The target was a hemerythrin HHE cation binding domain-containing protein from Micromonospora, possibly a single domain of it. The site was a mostly helical surface with adjoining loops, where aromatic and aliphatic side chains lay among charged ones.

Target sequence: MVTSPIQQPATVTAVPHPRPALAGDLCALVRALAAPPAEPGWREHLVGRLGPVRRGFAEHVRLTEGPAGLYAELLHQAPRLDRGVRLLADEHVAIAAAIVALQHAVRLPAMPAEELRELVRTLLRALDRHRQRGADLLWEAYQADLGGED

Starting 93-residue minibinder: SIGNKKELAKLKKQIVKDFLSLNPISDEVRDESIEILNDMIDEILSYEGITPREAFEIIKELYDKVRSIKGSISSKALKELLYMVFLHVVKSQ

Modelled complex:
Amino acid sequence: MVTSPIQQPATVTAVPHPRPALAGDLCALVRALAAPPAEPGWREHLVGRLGPVRRGFAEHVRLTEGPAGLYAELLHQAPRLDRGVRLLADEHVAIAAAIVALQHAVRLPAMPAEELRELVRTLLRALDRHRQRGADLLWEAYQADLGGED
Amino acid sequence: SIGNKKELAKLKKQIVKDFLSLNPISDEVRDESIEILNDMIDEILSYEGITPREAFEIIKELYDKVRSIKGSISSKALKELLYMVFLHVVKSQ
Repeated sequence: MVTSPIQQPATVTAVPHPRPALAGDLCALVRALAAPPAEPGWREHLVGRLGPVRRGFAEHVRLTEGPAGLYAELLHQAPRLDRGVRLLADEHVAIAAAIVALQHAVRLPAMPAEELRELVRTLLRALDRHRQRGADLLWEAYQADLGGED
Repeated sequence: SIGNKKELAKLKKQIVKDFLSLNPISDEVRDESIEILNDMIDEILSYEGITPREAFEIIKELYDKVRSIKGSISSKALKELLYMVFLHVVKSQ
């Protein structure tokens, strides 16, 4: 029995939601990048880390761009941020494409390890900037409503 | 309920672990900072049907405690934590 069912909105019991696993998957990718390319199976380990990153990012896109997703909530709260939200959505397309391209590149036998490492670093930087921009936009939406920036 | 409690504890542990892997905290203030992170996440996750406004207010109220502990969690990292938690909380509705 839900201890406060009378005062709850429409939902009595909620199914636990998936956590944002992308942060852990990115950490694992960073660790895979740090390994020396001469280690046996270095490419195979890199391939193994990219699948979860791709799936985690696809989930991120769903949670932000989907119906009742975070971007719809941001625009409801702060319609003035429409351009910022559109730019984040554009970044989703570019990042998703970069992940797919990297998955392909890792499987090319002639692709030098140093080039693969630089592609991974570029992806990680893009994901980091994307996360920072999303976080800043979210903060701006609610901070301005509370009477200014802090 | 017992099942909800276990699932929420697991979710909290995962959020904290993932956050700290990307946002290291100095050893000097680590215990205090982790306690604040756990308390904030516990409060947010204790609500069924919490609104995005309510989640923001909880995080904002705890924001000053984090800022008062030098070297604990940067404002940049805290905004990222808020973003991470919002994705979980908003989608729970």

All structures and binding outcomes here came from computational predictions, and none was measured. Every substitution was in the binder, and each round was compared with the incumbent, the best design up to that point.

## Round 1

The substitution p.Gln14Arg changed a helix 1 residue that only grazed target Arg19. Predicted affinity increased greatly over the starting design, and the variant became the incumbent.

Arg14 packed against target Ala21, perhaps helped by its longer reach. Helix 3 also gained contacts with target Tyr142 and Gln143 while losing a hydrogen bond to Gln77, so the benefit may have come partly from better overall seating.

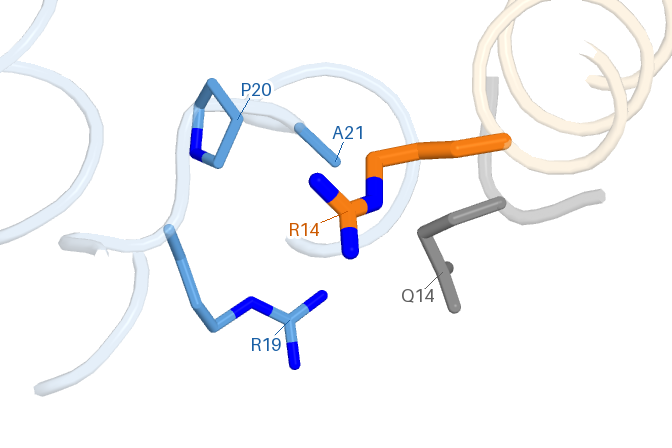
Close-up of p.Gln14Arg with target Arg19, Pro20 and Ala21, with the old side chain gray, the new one orange and target residues blue. Here and below, any dashes link polar atoms that lie close in one sampled model; the discussion ignores those that don't recur across predictions.

## Round 2

This round combined p.Ser21Gln, p.Phe56Leu, p.Ile59Met and p.Lys91Arg. Ser21 and Ile59 brushed target Cys27 and Trp139 respectively, Phe56 lay against Trp139, Tyr142 and Gln143, and Lys91 contacted Ala68 and Gly69. The variant was predicted to bind about as tightly as the incumbent, which stayed.

In a shifted pose, Gln21 and Met59 packed more fully, Leu56 traded target Gln143 for Leu138, and Arg91 kept a backbone hydrogen bond to Ala68. Binder Glu80 lost its salt bridge, so gains and losses may have cancelled.

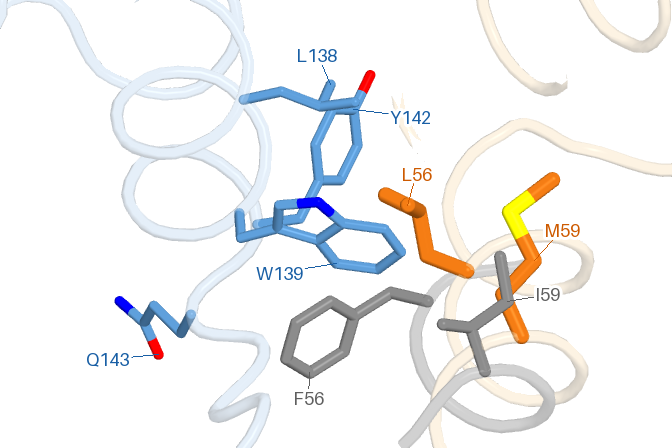
Close-up of p.Phe56Leu and p.Ile59Met with target Leu138, Trp139, Tyr142 and Gln143.

## Round 3

Next came p.Ser72Gly, at a loop residue with no lasting target contact. In the model it appeared to impair binding, and it was dropped.

Gly72 made no contact either, but the binder moved and lost some contacts with target Tyr142 and Ala135. Glycine may have loosened the loop between helices 3 and 4.

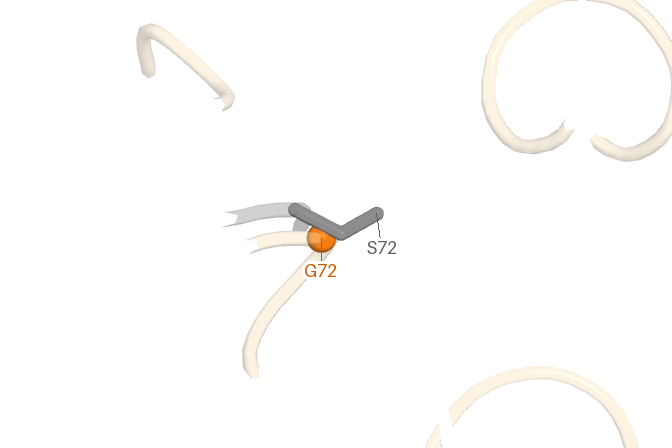
Close-up of p.Ser72Gly, with no target residue near enough to draw.

## Round 4

The substitution p.Phe86Met replaced a helix 4 ring resting on target Leu70, Leu138 and Tyr142. With it, predicted binding stayed flat, and the incumbent remained.

Met86 kept both leucines but lost the tyrosine, while a shift gave binder Lys91 a salt bridge to target Glu59. A flexible hydrophobic side chain apparently sufficed here.

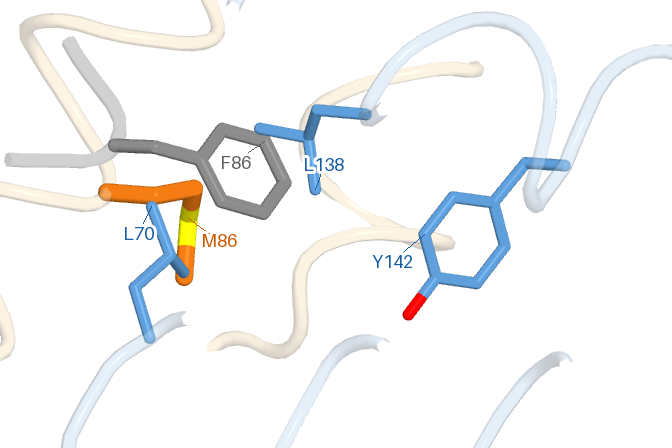
Close-up of p.Phe86Met with target Leu70, Leu138 and Tyr142.

## Round 5

Here p.Ile59Tyr, p.Lys60Ile, p.Tyr83Met and p.His88Ile came together. Ile59 and Lys60 skimmed target Trp139, and His88 lay on Pro20. Tyr83 spanned target His60, Leu70, Arg131, Gly134, Ala135 and Leu138. Computed affinity decreased sharply, and the set was discarded.

No reliable pose emerged. Crowding near target Trp139 or lost helix 4 packing could have contributed, but no substitution could be singled out.

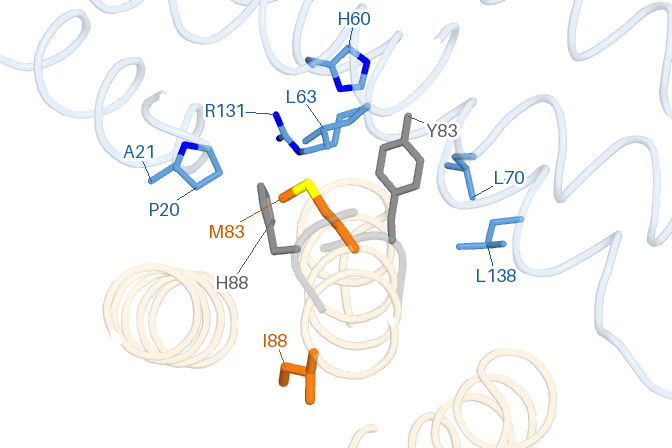
Close-up of p.Tyr83Met and p.His88Ile on the earlier pose, with target residues including Pro20, His60, Leu70 and Leu138.

## Round 6

This variant carried p.Leu22Lys, p.Ile59Tyr, p.Lys60Tyr and p.Lys91Ala. Leu22 packed against target Ala23 and Arg131, Ile59 and Lys60 lightly touched Trp139, and Lys91 hydrogen-bonded to the Ala68 backbone. It was predicted to bind far less tightly than the incumbent and was set aside.

The model could not place it with confidence. A lysine beside target Arg131 might have been repelled, and adjacent tyrosines might have been too bulky, but neither idea was tested alone.

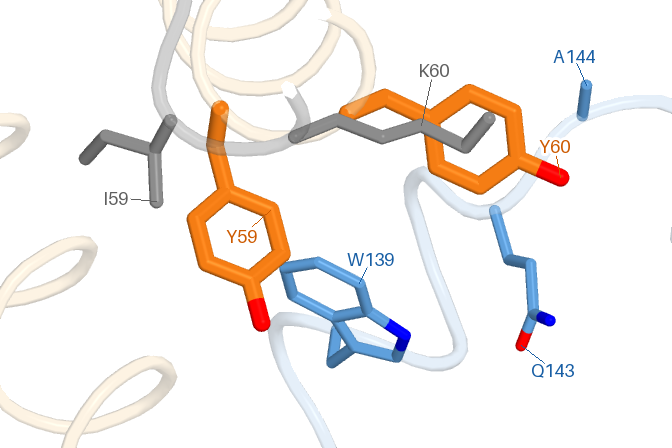
Close-up of p.Lys60Tyr and p.Ile59Tyr on the earlier pose, with target Trp139, Gln143 and Ala144.

## Round 7

The substitution p.Asp18Leu removed a helix 1 carboxylate that sat against target Ala23. Modelled binding was badly impaired, so Asp18 was kept.

Leu18 found no stable partner, and the binder shifted, losing helix 3 contacts with target Tyr142 and Gln143. The short, charged side chain may have helped set the binder's orientation, though its packing alone did not explain so large an effect.

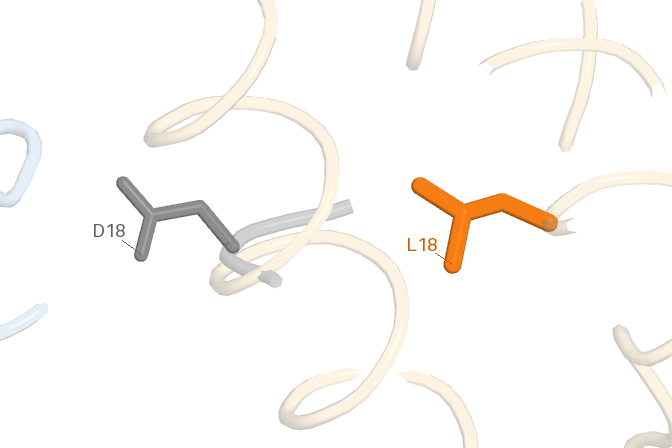
Close-up of p.Asp18Leu, with the old binder laid onto the new pose and no target residue near enough to draw.

## Round 8

This round applied p.Arg14Phe, p.Ser21Thr, p.Phe56Trp and p.Lys91Asp. Arg14 touched target Ala21, Ser21 grazed Cys27, Phe56 covered Trp139, Tyr142 and Gln143, and Lys91 met Ala68 and Gly69. Predicted binding went down steeply, and the incumbent stood.

There was no trustworthy pose to inspect. Losing the helpful Arg14 was one plausible cause, and placing an aspartate near target Glu73 was another.

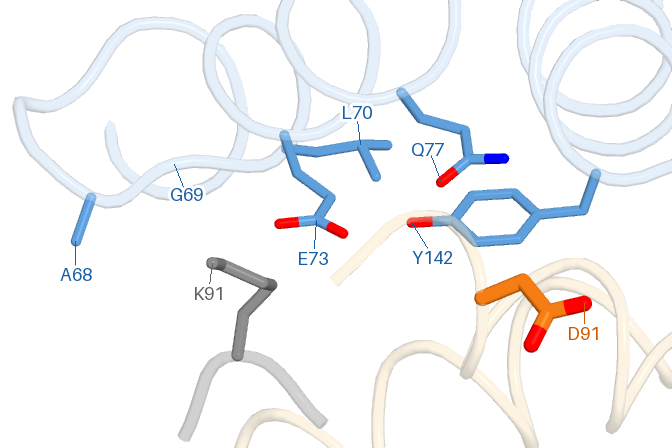
Close-up of p.Lys91Asp on the earlier pose, with target residues including Ala68, Gly69 and Glu73.

## Round 9

The substitution p.Leu78Ile altered a helix 4 residue without a consistent target contact. Predicted affinity was maintained, and the incumbent was unchanged.

Ile78 reached target Trp139, but exchanging hydrophobic isomers probably buried little extra surface.

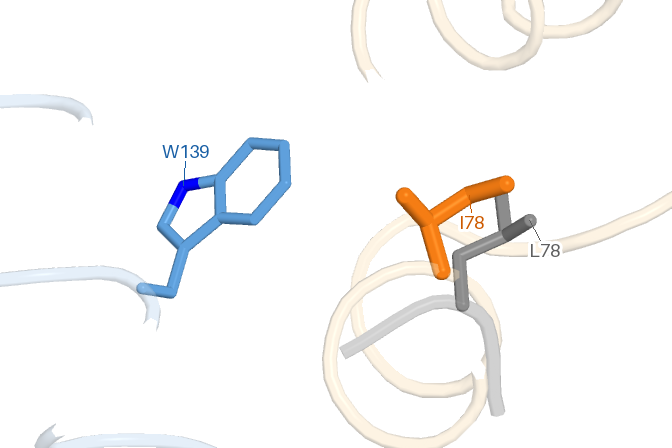
Close-up of p.Leu78Ile with target Trp139.

## Round 10

Here the substitutions were p.Leu22Tyr, p.Arg53Val, p.Tyr83Met and p.Lys91His. Leu22 lay on target Ala23 and Arg131, and Tyr83 covered the patch around Ala135 and Leu138. Arg53 and Lys91 hydrogen-bonded to the backbones of target Tyr142 and Ala68 respectively. The variant was expected to bind much less tightly and was not kept.

Its placement was too uncertain to read contacts. Valine could not have supplied arginine's side-chain hydrogen bond, but any of the changes might have mattered.

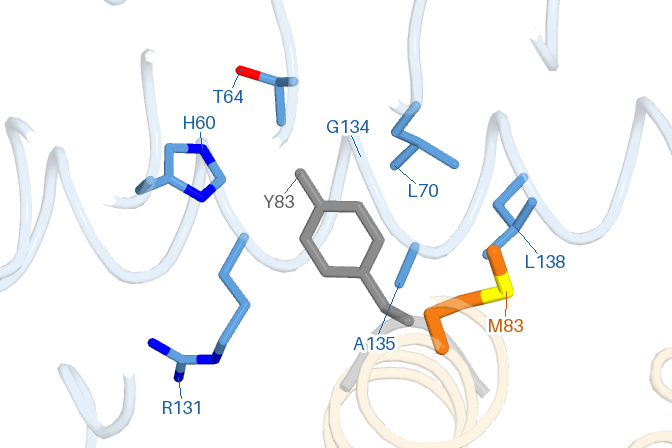
Close-up of p.Tyr83Met on the earlier pose, with target residues including His60, Leu70, Ala135 and Leu138.

## Round 11

This round joined p.Asn23His, p.Tyr63Glu, p.Glu80Asp and p.Tyr83Leu. Asn23, in a loop, and Tyr63, in helix 3, had no persistent contacts. Glu80 formed a salt bridge with target Arg131, and Tyr83 stretched from His60 to Leu138. Together they appeared to enhance modelled binding, and all were carried into a new incumbent.

His23 and Glu63 grazed target Arg131 and Trp139 respectively, Asp80 kept the salt bridge, and Leu83 touched only Ala135 and Leu138. Binder His88 gained a hydrogen bond to the backbone of target Arg19. The smaller side chains may have let helix 4 settle better, although the credit belonged to the set.

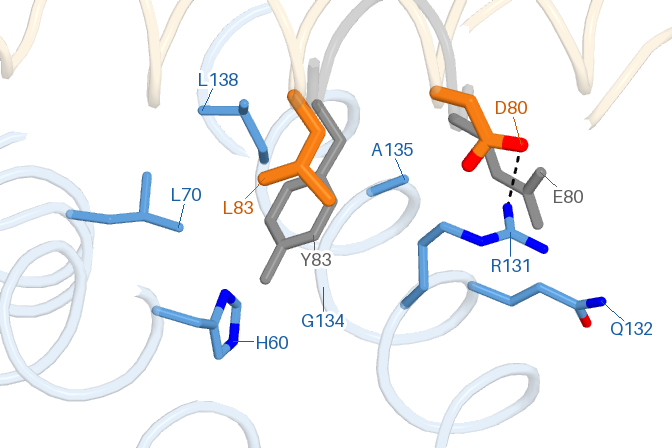
Close-up of p.Tyr83Leu and p.Glu80Asp with target residues including Arg131, Ala135 and Leu138.

## Round 12

The substitution p.Gly3Ser fell at the start of helix 1, clear of the target. Predicted binding stayed level, and Gly3 was retained.

Ser3 also made no contact, which probably explained the tolerance. Binder His88 lost its new hydrogen bond without evident cost.

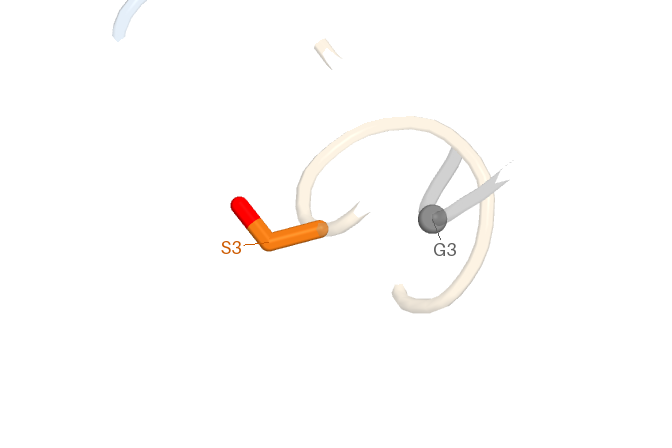
Close-up of p.Gly3Ser, with no target residue near enough to draw.

## Round 13

The substitution p.Leu78Ile returned, now with Leu78 already resting on target Trp139. Computed affinity held steady, so leucine stayed.

Ile78 made the same contact, suggesting that either isomer suited the indole ring. Binder Arg14 lost its contact with target Pro20, and His88 its bond to Arg19.

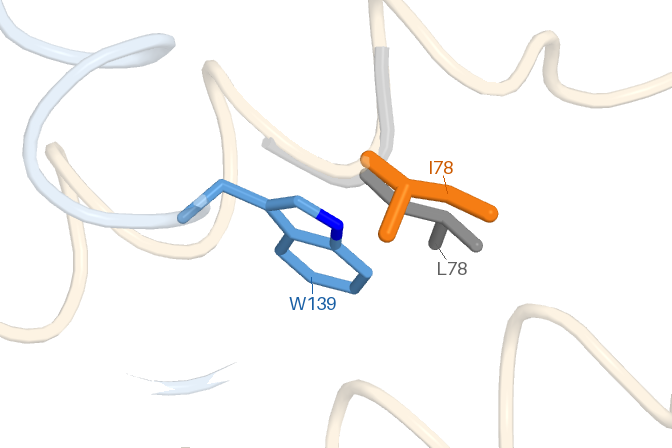
Close-up of p.Leu78Ile with target Trp139, the old binder laid onto the new pose.

## Round 14

This variant combined p.Leu22Ala, p.Lys76Ser, p.Asp80Gln and p.Leu83Tyr. Leu22 touched target Ala23 and Arg131, Lys76 lay on Gln132, Asp80 paired with Arg131, and Leu83 met Ala135 and Leu138. It was predicted to bind far less tightly and was dropped.

Ala22, Ser76 and Gln80 all lost contact. In the shifted pose, Tyr83 hydrogen-bonded to target Asp136 and packed on Trp139. Earlier incumbents had accommodated Tyr83, so the combined loss of grip around target Arg131 and Gln132 seemed the likelier cause.

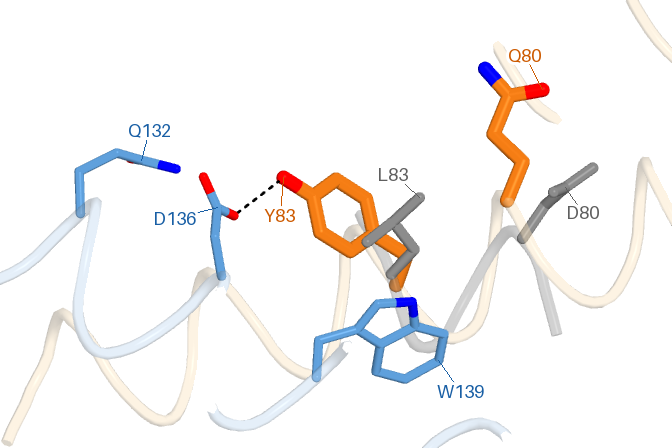
Close-up of p.Leu83Tyr and p.Asp80Gln with target Gln132, Asp136 and Trp139, the old binder laid onto the new pose.

## Round 15

The substitution p.Phe86Met was repeated, with Phe86 now against target Leu70, Glu73 and Leu138. It appeared to leave modelled binding unaffected and was not adopted.

Met86 only brushed target Leu70, but the pose moved and binder Val90 reached target Leu63. Such repacking may have made up for the missing ring.

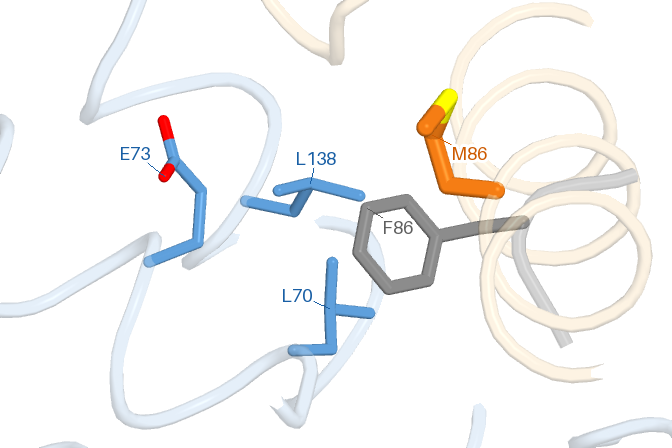
Close-up of p.Phe86Met with target Leu70, Glu73 and Leu138.

## Round 16

The substitution p.Lys10Arg changed a helix 1 residue with no regular target contact. Predicted binding stayed flat, and the incumbent remained.

Although the pose shifted, Arg10 kept the charge and stayed off the target, probably leaving little to gain or lose.

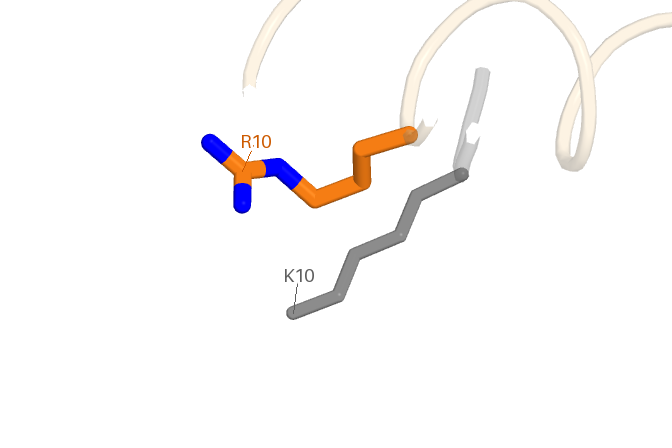
Close-up of p.Lys10Arg, with no target residue near enough to draw.

## The best design and what the target favored

The best design came from round 11 and carried p.Gln14Arg, p.Asn23His, p.Tyr63Glu, p.Glu80Asp and p.Tyr83Leu. It was predicted to bind far better than the starting design, with a confidently modelled interface.

Final sequence: SIGNKKELAKLKKRIVKDFLSLHPISDEVRDESIEILNDMIDEILSYEGITPREAFEIIKELEDKVRSIKGSISSKALKDLLLMVFLHVVKSQ

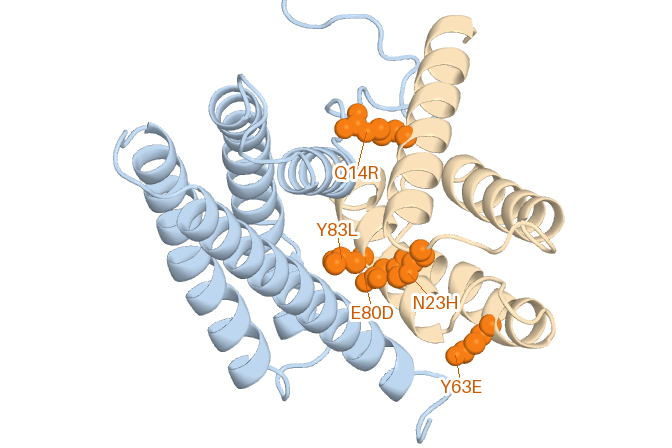
The whole final complex, with the target pale blue, the binder pale orange and side chains that differ from the start as orange spheres.

The predictions favored a hydrophobic center on helices 3 and 4. Binder Phe56, Ile59, Leu78 and Leu82 surrounded target Trp139, while binder Leu83, Phe86 and Leu87 covered the patch containing target Leu70 and Leu138. Isoleucine at 78 and methionine at 86 were tolerated, and extra contacts alone did not ensure a gain.

Around that center, the favored design used charged and polar side chains. Binder Asp80, Lys79 and Arg53 paired with target Arg131, Asp136 and Asp145 respectively, and binder His88 bonded to the backbone of the target's Arg19 to Ala21 loop. On helix 1, single substitutions supported arginine at 14 and aspartate at 18, and Leu22 bridged target Ala23 and Arg131.

The predictions argued most directly against leucine at binder position 18 and glycine at 72. Replacing Leu22, or introducing Tyr59 or Met83, always accompanied large predicted losses, but only in combinations, so those warnings were less certain.